# Side chains at a minibinder interface

A methionine on one helix of the target, a zinc- or iron-chelating domain-containing protein, lies among several side chains of a 70-residue minibinder. Nearby are other nonpolar target residues and a loop bearing both positive and negative charge.

Target sequence: MAKVFENLGIADTDLSEARKIVTRHLNSDFGEKYERYIATVGAALLKVYPPARNFSPSELVDIVSITDIIGPESRAIMKRMKEACTGCGWCCSQTRRIVVDEADTIRISRKLKRKREDIFALDGKDWVIKQAHPCGWWNPKNGRCQIYGERPRTCRVWPLGINELNQQTVQAVAQCNYAVMVLANKVIWMLQSAEKAAGAQVQPG

Starting binder: MTELQRLVAIVAGSKTPAEIARNTERFDRAYDRLQRRMRNVGDGRERQALFEEIIRSDAGLNDALLRLAQ

Here is the predicted structure of the unmutated complex.
Amino acid sequence: MAKVFENLGIADTDLSEARKIVTRHLNSDFGEKYERYIATVGAALLKVYPPARNFSPSELVDIVSITDIIGPESRAIMKRMKEACTGCGWCCSQTRRIVVDEADTIRISRKLKRKREDIFALDGKDWVIKQAHPCGWWNPKNGRCQIYGERPRTCRVWPLGINELNQQTVQAVAQCNYAVMVLANKVIWMLQSAEKAAGAQVQPG
Amino acid sequence: MTELQRLVAIVAGSKTPAEIARNTERFDRAYDRLQRRMRNVGDGRERQALFEEIIRSDAGLNDALLRLAQ
Repeated sequence: MAKVFENLGIADTDLSEARKIVTRHLNSDFGEKYERYIATVGAALLKVYPPARNFSPSELVDIVSITDIIGPESRAIMKRMKEACTGCGWCCSQTRRIVVDEADTIRISRKLKRKREDIFALDGKDWVIKQAHPCGWWNPKNGRCQIYGERPRTCRVWPLGINELNQQTVQAVAQCNYAVMVLANKVIWMLQSAEKAAGAQVQPG
Repeated sequence: MTELQRLVAIVAGSKTPAEIARNTERFDRAYDRLQRRMRNVGDGRERQALFEEIIRSDAGLNDALLRLAQ
């Protein structure tokens, strides 16, 4: 196992718990998609961040997948990378049920000067966008959202997700450069922090 | 030297928290322009090159910020 997590002072119990979560993802209905996503992030790291080449392929998979669970806060990285969306349209076109906050239904309806009931519907307890799969605001010609600046919170936090255990994850979509870039940067930030911590341990004053 | 590389060096040379914030904002604006350019590029090889520049630039900024926190 890479010394990266040891250098950061991550407890063995936290690491063990993160591995259980990774195993659960691999064994889930989306396990093949998750595995492909992790591999895509690893490949990007090998290309753009030479220190990643010091790890074996299996070590890199471990580092990437565990970083998804216990790495630097994804929102801080997303704030910096907010323009990284390449307009692939995957999330806008493939999501069958786009759940939105009630507050966003009100805000967006007012901004667009349209009746809330013309845009959004109650589906059980959840407000959803009426036109989905693809989203009615997704422009298939250029892959972009027509209301990008007014997106509901659900879309603004993409690619962040929360699993059934209330743990923050990155949506495992290899086709989404934004999702790949967010996790790749989390890994780079973690590796840089580990190198700093290792340097401090090696230089006793 | 790319514009972002210059801006990383400027951030690294910051002396005060206010300078760090100001210089990071300058970097962030240039970074956002590069991201928008990547978003609009049709050529796959050029898009990949811009993607790689974005990752490298973010790594450079993070390294500078970590050193300044010492």

That methionine is Met181, and the binder meets the site with its second and third helices. All structures and binding effects here are computed predictions, not measurements. Each substitution is made in the working design, meaning the best binder so far.

## Design 1

What happens when Glu52Gln removes a negative charge from the binder's third helix?

Result: Predicted affinity falls, and the starting binder is kept. Glu52 rests against target Lys47 and Val48 and forms a salt bridge with the lysine. Glutamine is similar in size but neutral, so losing the charge pair is a plausible cause, although the variant cannot be placed reliably.

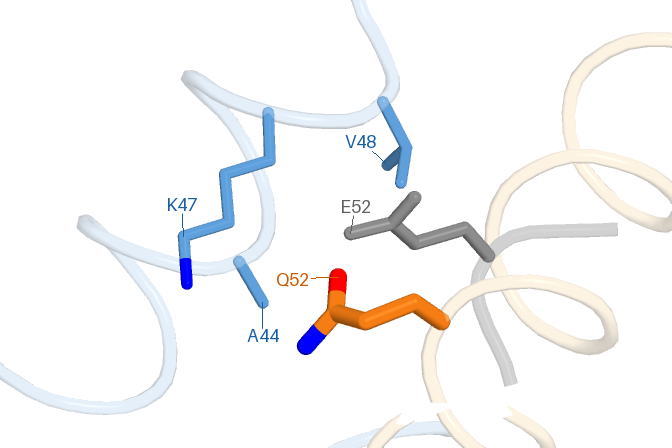
Glu52Gln near target Ala44, Lys47 and Val48, with the old side chain gray, the new one orange and target residues blue. Here and below, any dashes link polar atoms that lie close in one sampled model; the discussion ignores those that don't recur across predictions.

## Design 2

How does Met38Tyr, in the second helix, affect the ranking?

Result: The variant ranks far higher and becomes the working design. Tyrosine touches the same target residues as methionine: Ala84, Thr86 and Met181. Its broad, rigid ring may fill the space between loop and helix more fully. Elsewhere, binder Gln35 gains a hydrogen bond to the backbone of target Lys82, the backbone of binder Ile55 bonds to target Asn185, and binder Asp58 settles against target Trp189.

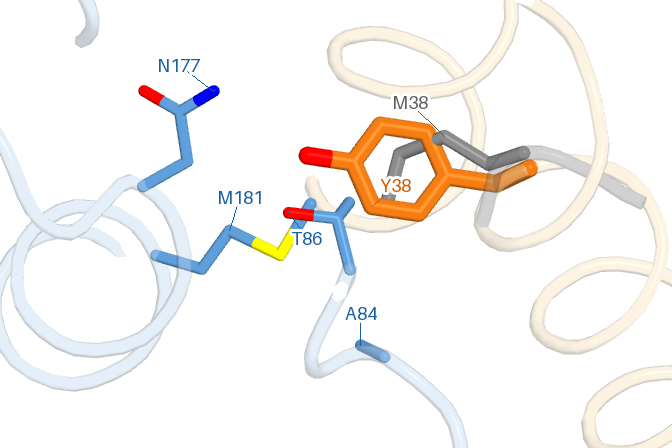
Met38Tyr with target Ala84, Thr86, Asn177 and Met181.

## Design 3

What follows from pairing Arg56Asn with Asp63His in the third helix?

Result: The calculation strongly disfavors the pair and finds no dependable binding arrangement. Binder Arg56 lies against target Val48 and hydrogen-bonds to the backbone of target Lys47, whereas binder Asp63 only grazes target Gln192. Asparagine may be too short to stand in for arginine, but neither substitution is tested alone.

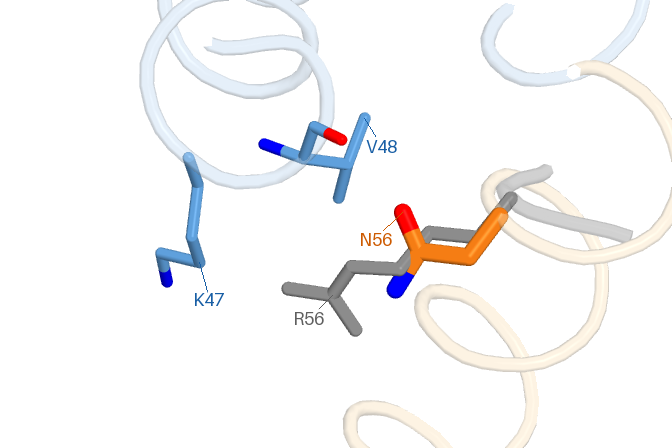
Arg56Asn, overlaid on the earlier design's pose, beside target Lys47 and Val48.

## Design 4

How does the third helix respond to Phe51Arg and Leu66Arg?

Result: Predicted affinity falls sharply. In the working design, Phe51 contacts target Asn177 and Met181, while Leu66 contacts target Gln192 and Lys196. Neither arginine keeps a consistent partner, and the binder docks differently. Charged groups probably suit these packing roles poorly because they are costly to remove from water.

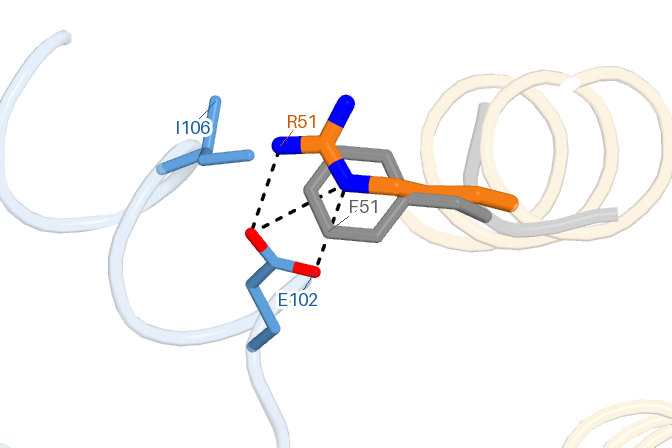
Phe51Arg with target Glu102 and Ile106, the earlier binder overlaid on the variant's pose.

## Design 5

What is the effect of Gln35Ala in the second helix together with Ile55Leu in the third?

Result: This design ranks far lower, and its placement is uncertain. Binder Gln35 hydrogen-bonds to the target backbone at Arg80, Lys82, Glu83 and Ala84. Binder Ile55 nestles against target Val48 and Met181. Alanine removes the amide, and leucine stays nonpolar but branches differently, so either could contribute.

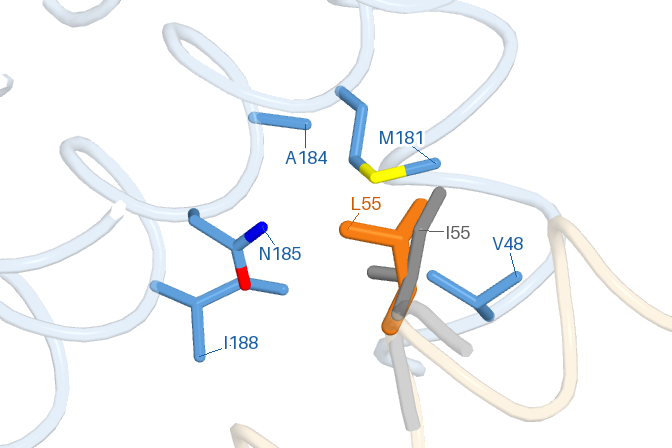
Ile55Leu among target Val48, Met181, Ala184, Asn185 and Ile188.

## Design 6

What does Gln35Ala do alone?

Result: It also ranks far worse than the working design, again without a trustworthy pose. The alanine is therefore sufficient for a large loss, leaving the effect of Ile55Leu unresolved. Its methyl group cannot make glutamine's hydrogen bonds to the target loop, though that does not establish those bonds as the cause.

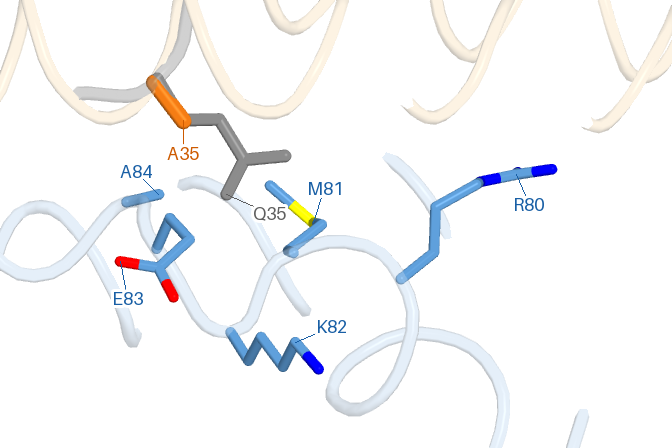
Gln35Ala beside the target stretch from Arg80 to Ala84.

## Design 7

How do Tyr31Ile in the second helix and Asp58Asn in the third fare together?

Result: Predicted affinity rises, and both join Tyr38 in the working design. Binder Tyr31 leans on target Arg80 and Met81, while isoleucine only brushes Arg80. Binder Asp58 makes a salt bridge with target Arg80 and hydrogen bonds to target Asn185 and Trp189; asparagine retains only packing against Arg80. Although binder Phe51 now reaches target Val180 and binder Arg39 bonds to the backbone of target Glu83, the contacts do not readily explain the gain. Neither substitution can be credited separately.

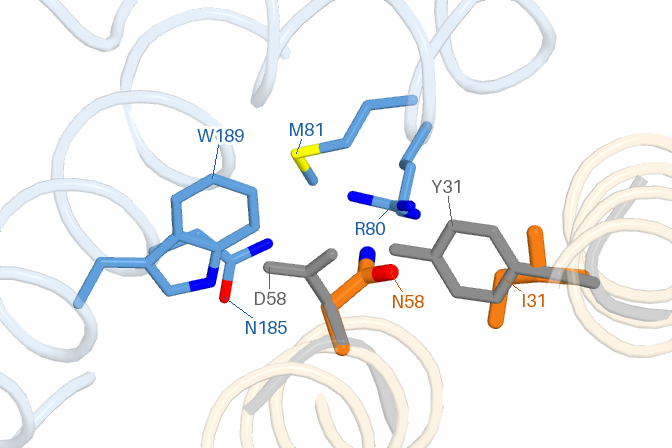
Asp58Asn and Tyr31Ile with target Arg80, Met81, Asn185 and Trp189.

## Design 8

What happens when Phe51Gln exchanges a ring for an amide in the third helix?

Result: The modelled interface deteriorates greatly. Phenylalanine covers target Asn177, Val180 and Met181. Glutamine still touches Met181 and hydrogen-bonds to Asn177, but loses Val180. As with arginine here, the likely lesson is that a polar group cannot replace the ring on this largely nonpolar patch.

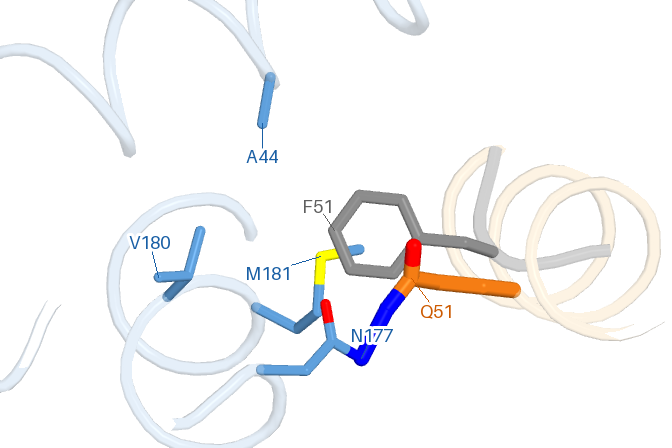
Phe51Gln near target Ala44, Asn177, Val180 and Met181.

## Design 9

Where do Arg47Gly and Ile54Val, both in the third helix, leave the ranking?

Result: The pair ranks far lower. Binder position 47 skims target Thr86 before and after, while shortening binder Ile54 trades contact with target Met181 for Met81. Binder Asp32 also loses its salt bridge to target Lys82. Glycine may loosen the helix and valine may leave a gap, but their effects cannot be separated.

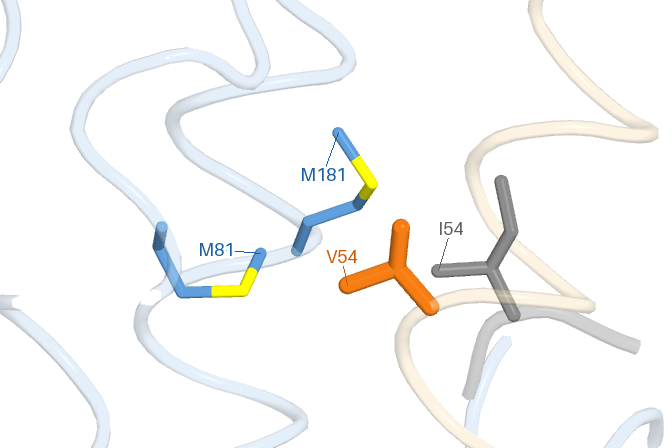
Ile54Val with target Met81 and Met181.

## Design 10

How does the calculation treat Gln35Tyr in the second helix?

Result: Predicted affinity is about unchanged, so Gln35 stays. Tyrosine preserves packing against target Met81, Glu83 and Ala84, but hydrogen-bonds only to the backbone of target Arg80. Binder Asp32 loses its salt bridge, while binder Ile55 gains contact with target Ala184. Glutamine's full hydrogen-bond network appears dispensable in this setting.

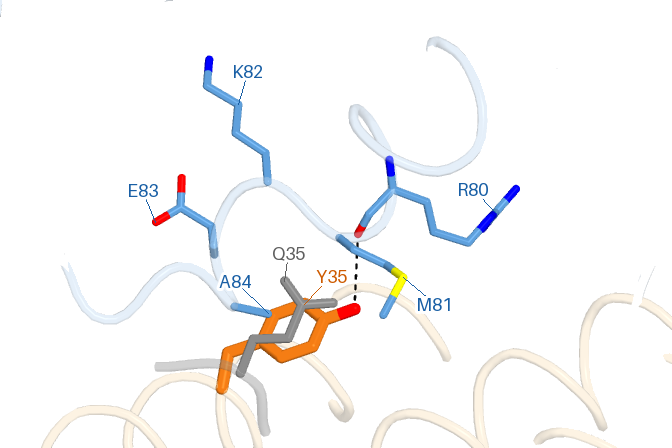
Gln35Tyr alongside target Arg80 through Ala84.

## Design 11

What comes of combining Tyr38Val in the second helix with Ile55Gln in the third?

Result: The combination is heavily disfavored by the calculation, and no convincing pose emerges. Both original side chains touch target Met181. Valine has less reach than tyrosine, and glutamine brings polarity to a nonpolar contact, so poorer coverage of the methionine is a reasonable inference for the pair.

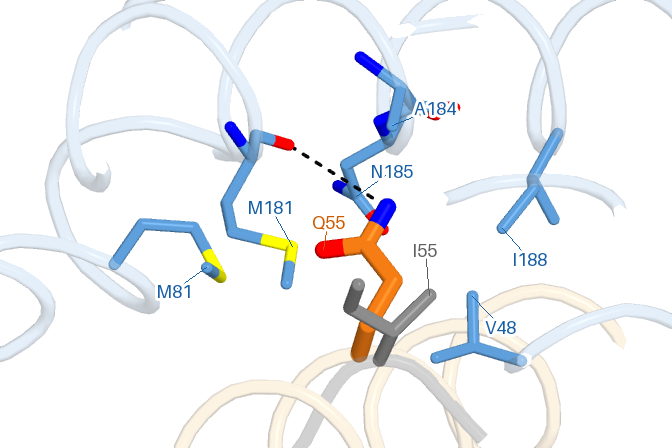
Ile55Gln among target Val48, Met81, Met181, Ala184, Asn185 and Ile188.

## Design 12

What does the added bulk of Ala59Leu do in the third helix?

Result: Predicted affinity falls steeply. Leucine keeps alanine's contact with target Ile188 and its backbone hydrogen bond to target Gln192, and additionally reaches target Tyr49. These contacts do not account for the loss, though crowding is possible.

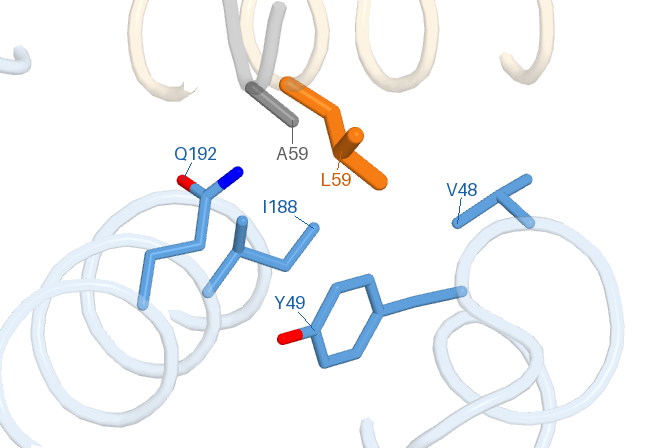
Ala59Leu with target Val48, Tyr49, Ile188 and Gln192.

## Design 13

How does Arg47Met, in the binder's third helix, compare?

Result: It ranks far worse. Methionine sits against target Thr86, which arginine hardly reaches. Other contacts shift too: binder Phe51 picks up target Ala84 and Thr86, while binder Asp32 loses target Lys82 and Glu83. That rearrangement may cost more than the local packing returns.

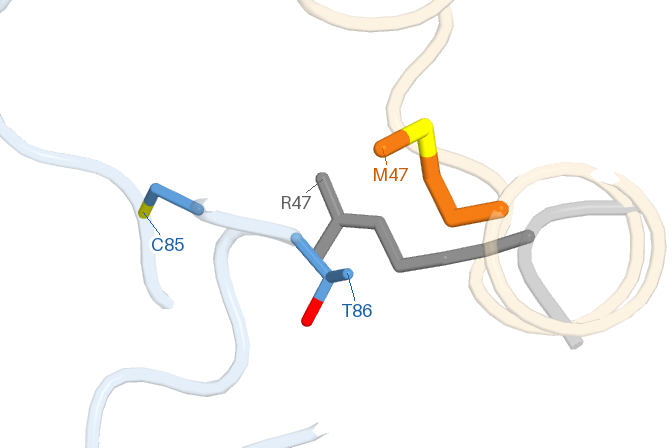
Arg47Met beside target Cys85 and Thr86, the earlier binder overlaid on the variant's pose.

## Design 14

What changes with Leu61Phe in the third helix?

Result: The ranking holds roughly level, and Leu61 is retained. Either side chain rests on target Arg80, suggesting that there is room for a ring but little extra for it to touch.

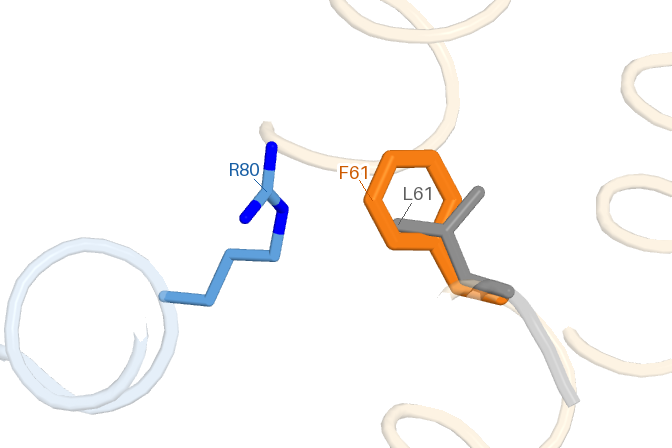
Leu61Phe next to target Arg80.

## Design 15

What happens when Gln35Gly removes a second-helix side chain altogether?

Result: The variant ranks about the same, and the working design stands. Glycine makes only glancing contact with target Glu83 and Ala84, and glutamine's hydrogen bonds disappear. The contacts do not explain why glycine is tolerated when alanine is not. Alanine is tested without Tyr31Ile and Asp58Asn, so the surrounding sequence may matter.

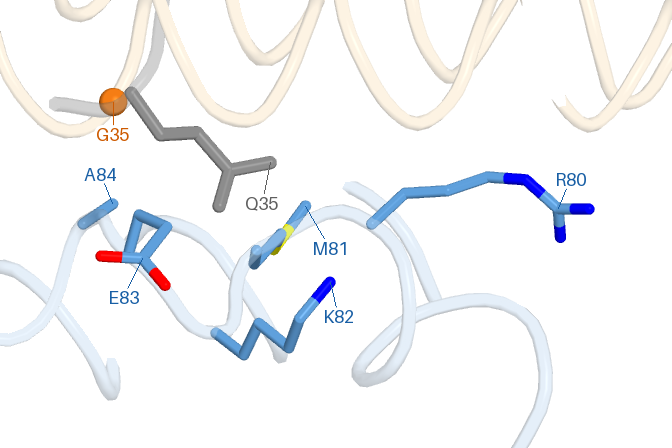
Gln35Gly beside target Arg80 through Ala84.

## What the predictions favor

The best overall is Design 7, which carries Tyr31Ile, Met38Tyr and Asp58Asn. It ranks far above the start, with a confidently predicted interface.

Final binder: MTELQRLVAIVAGSKTPAEIARNTERFDRAIDRLQRRYRNVGDGRERQALFEEIIRSNAGLNDALLRLAQ

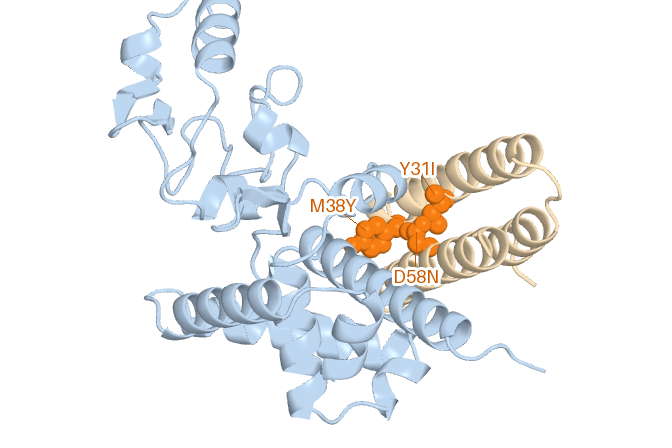
The final complex, with the target pale blue, the binder pale orange and side chains that differ from the start as orange spheres.

The predictions favor surrounding target Met181 with aromatic rings at binder positions 38 and 51. Isoleucines at 54 and 55 complete this cluster, though they are tested only in paired substitutions. Around it, the calculation prefers an acidic binder residue at 52 opposite target Lys47, a small one at 59, and the binder's Ile31 and Asn58 as a pair. Binder Arg47 is preferred over methionine, and paired results tentatively support keeping binder Arg56 and Leu66.

Binder position 61 accepts leucine or phenylalanine, and position 35 accepts glutamine, tyrosine or glycine, with alanine a risk. The predictions argue against making the central cluster smaller or more polar, neutralizing position 52, or adding bulk at position 59.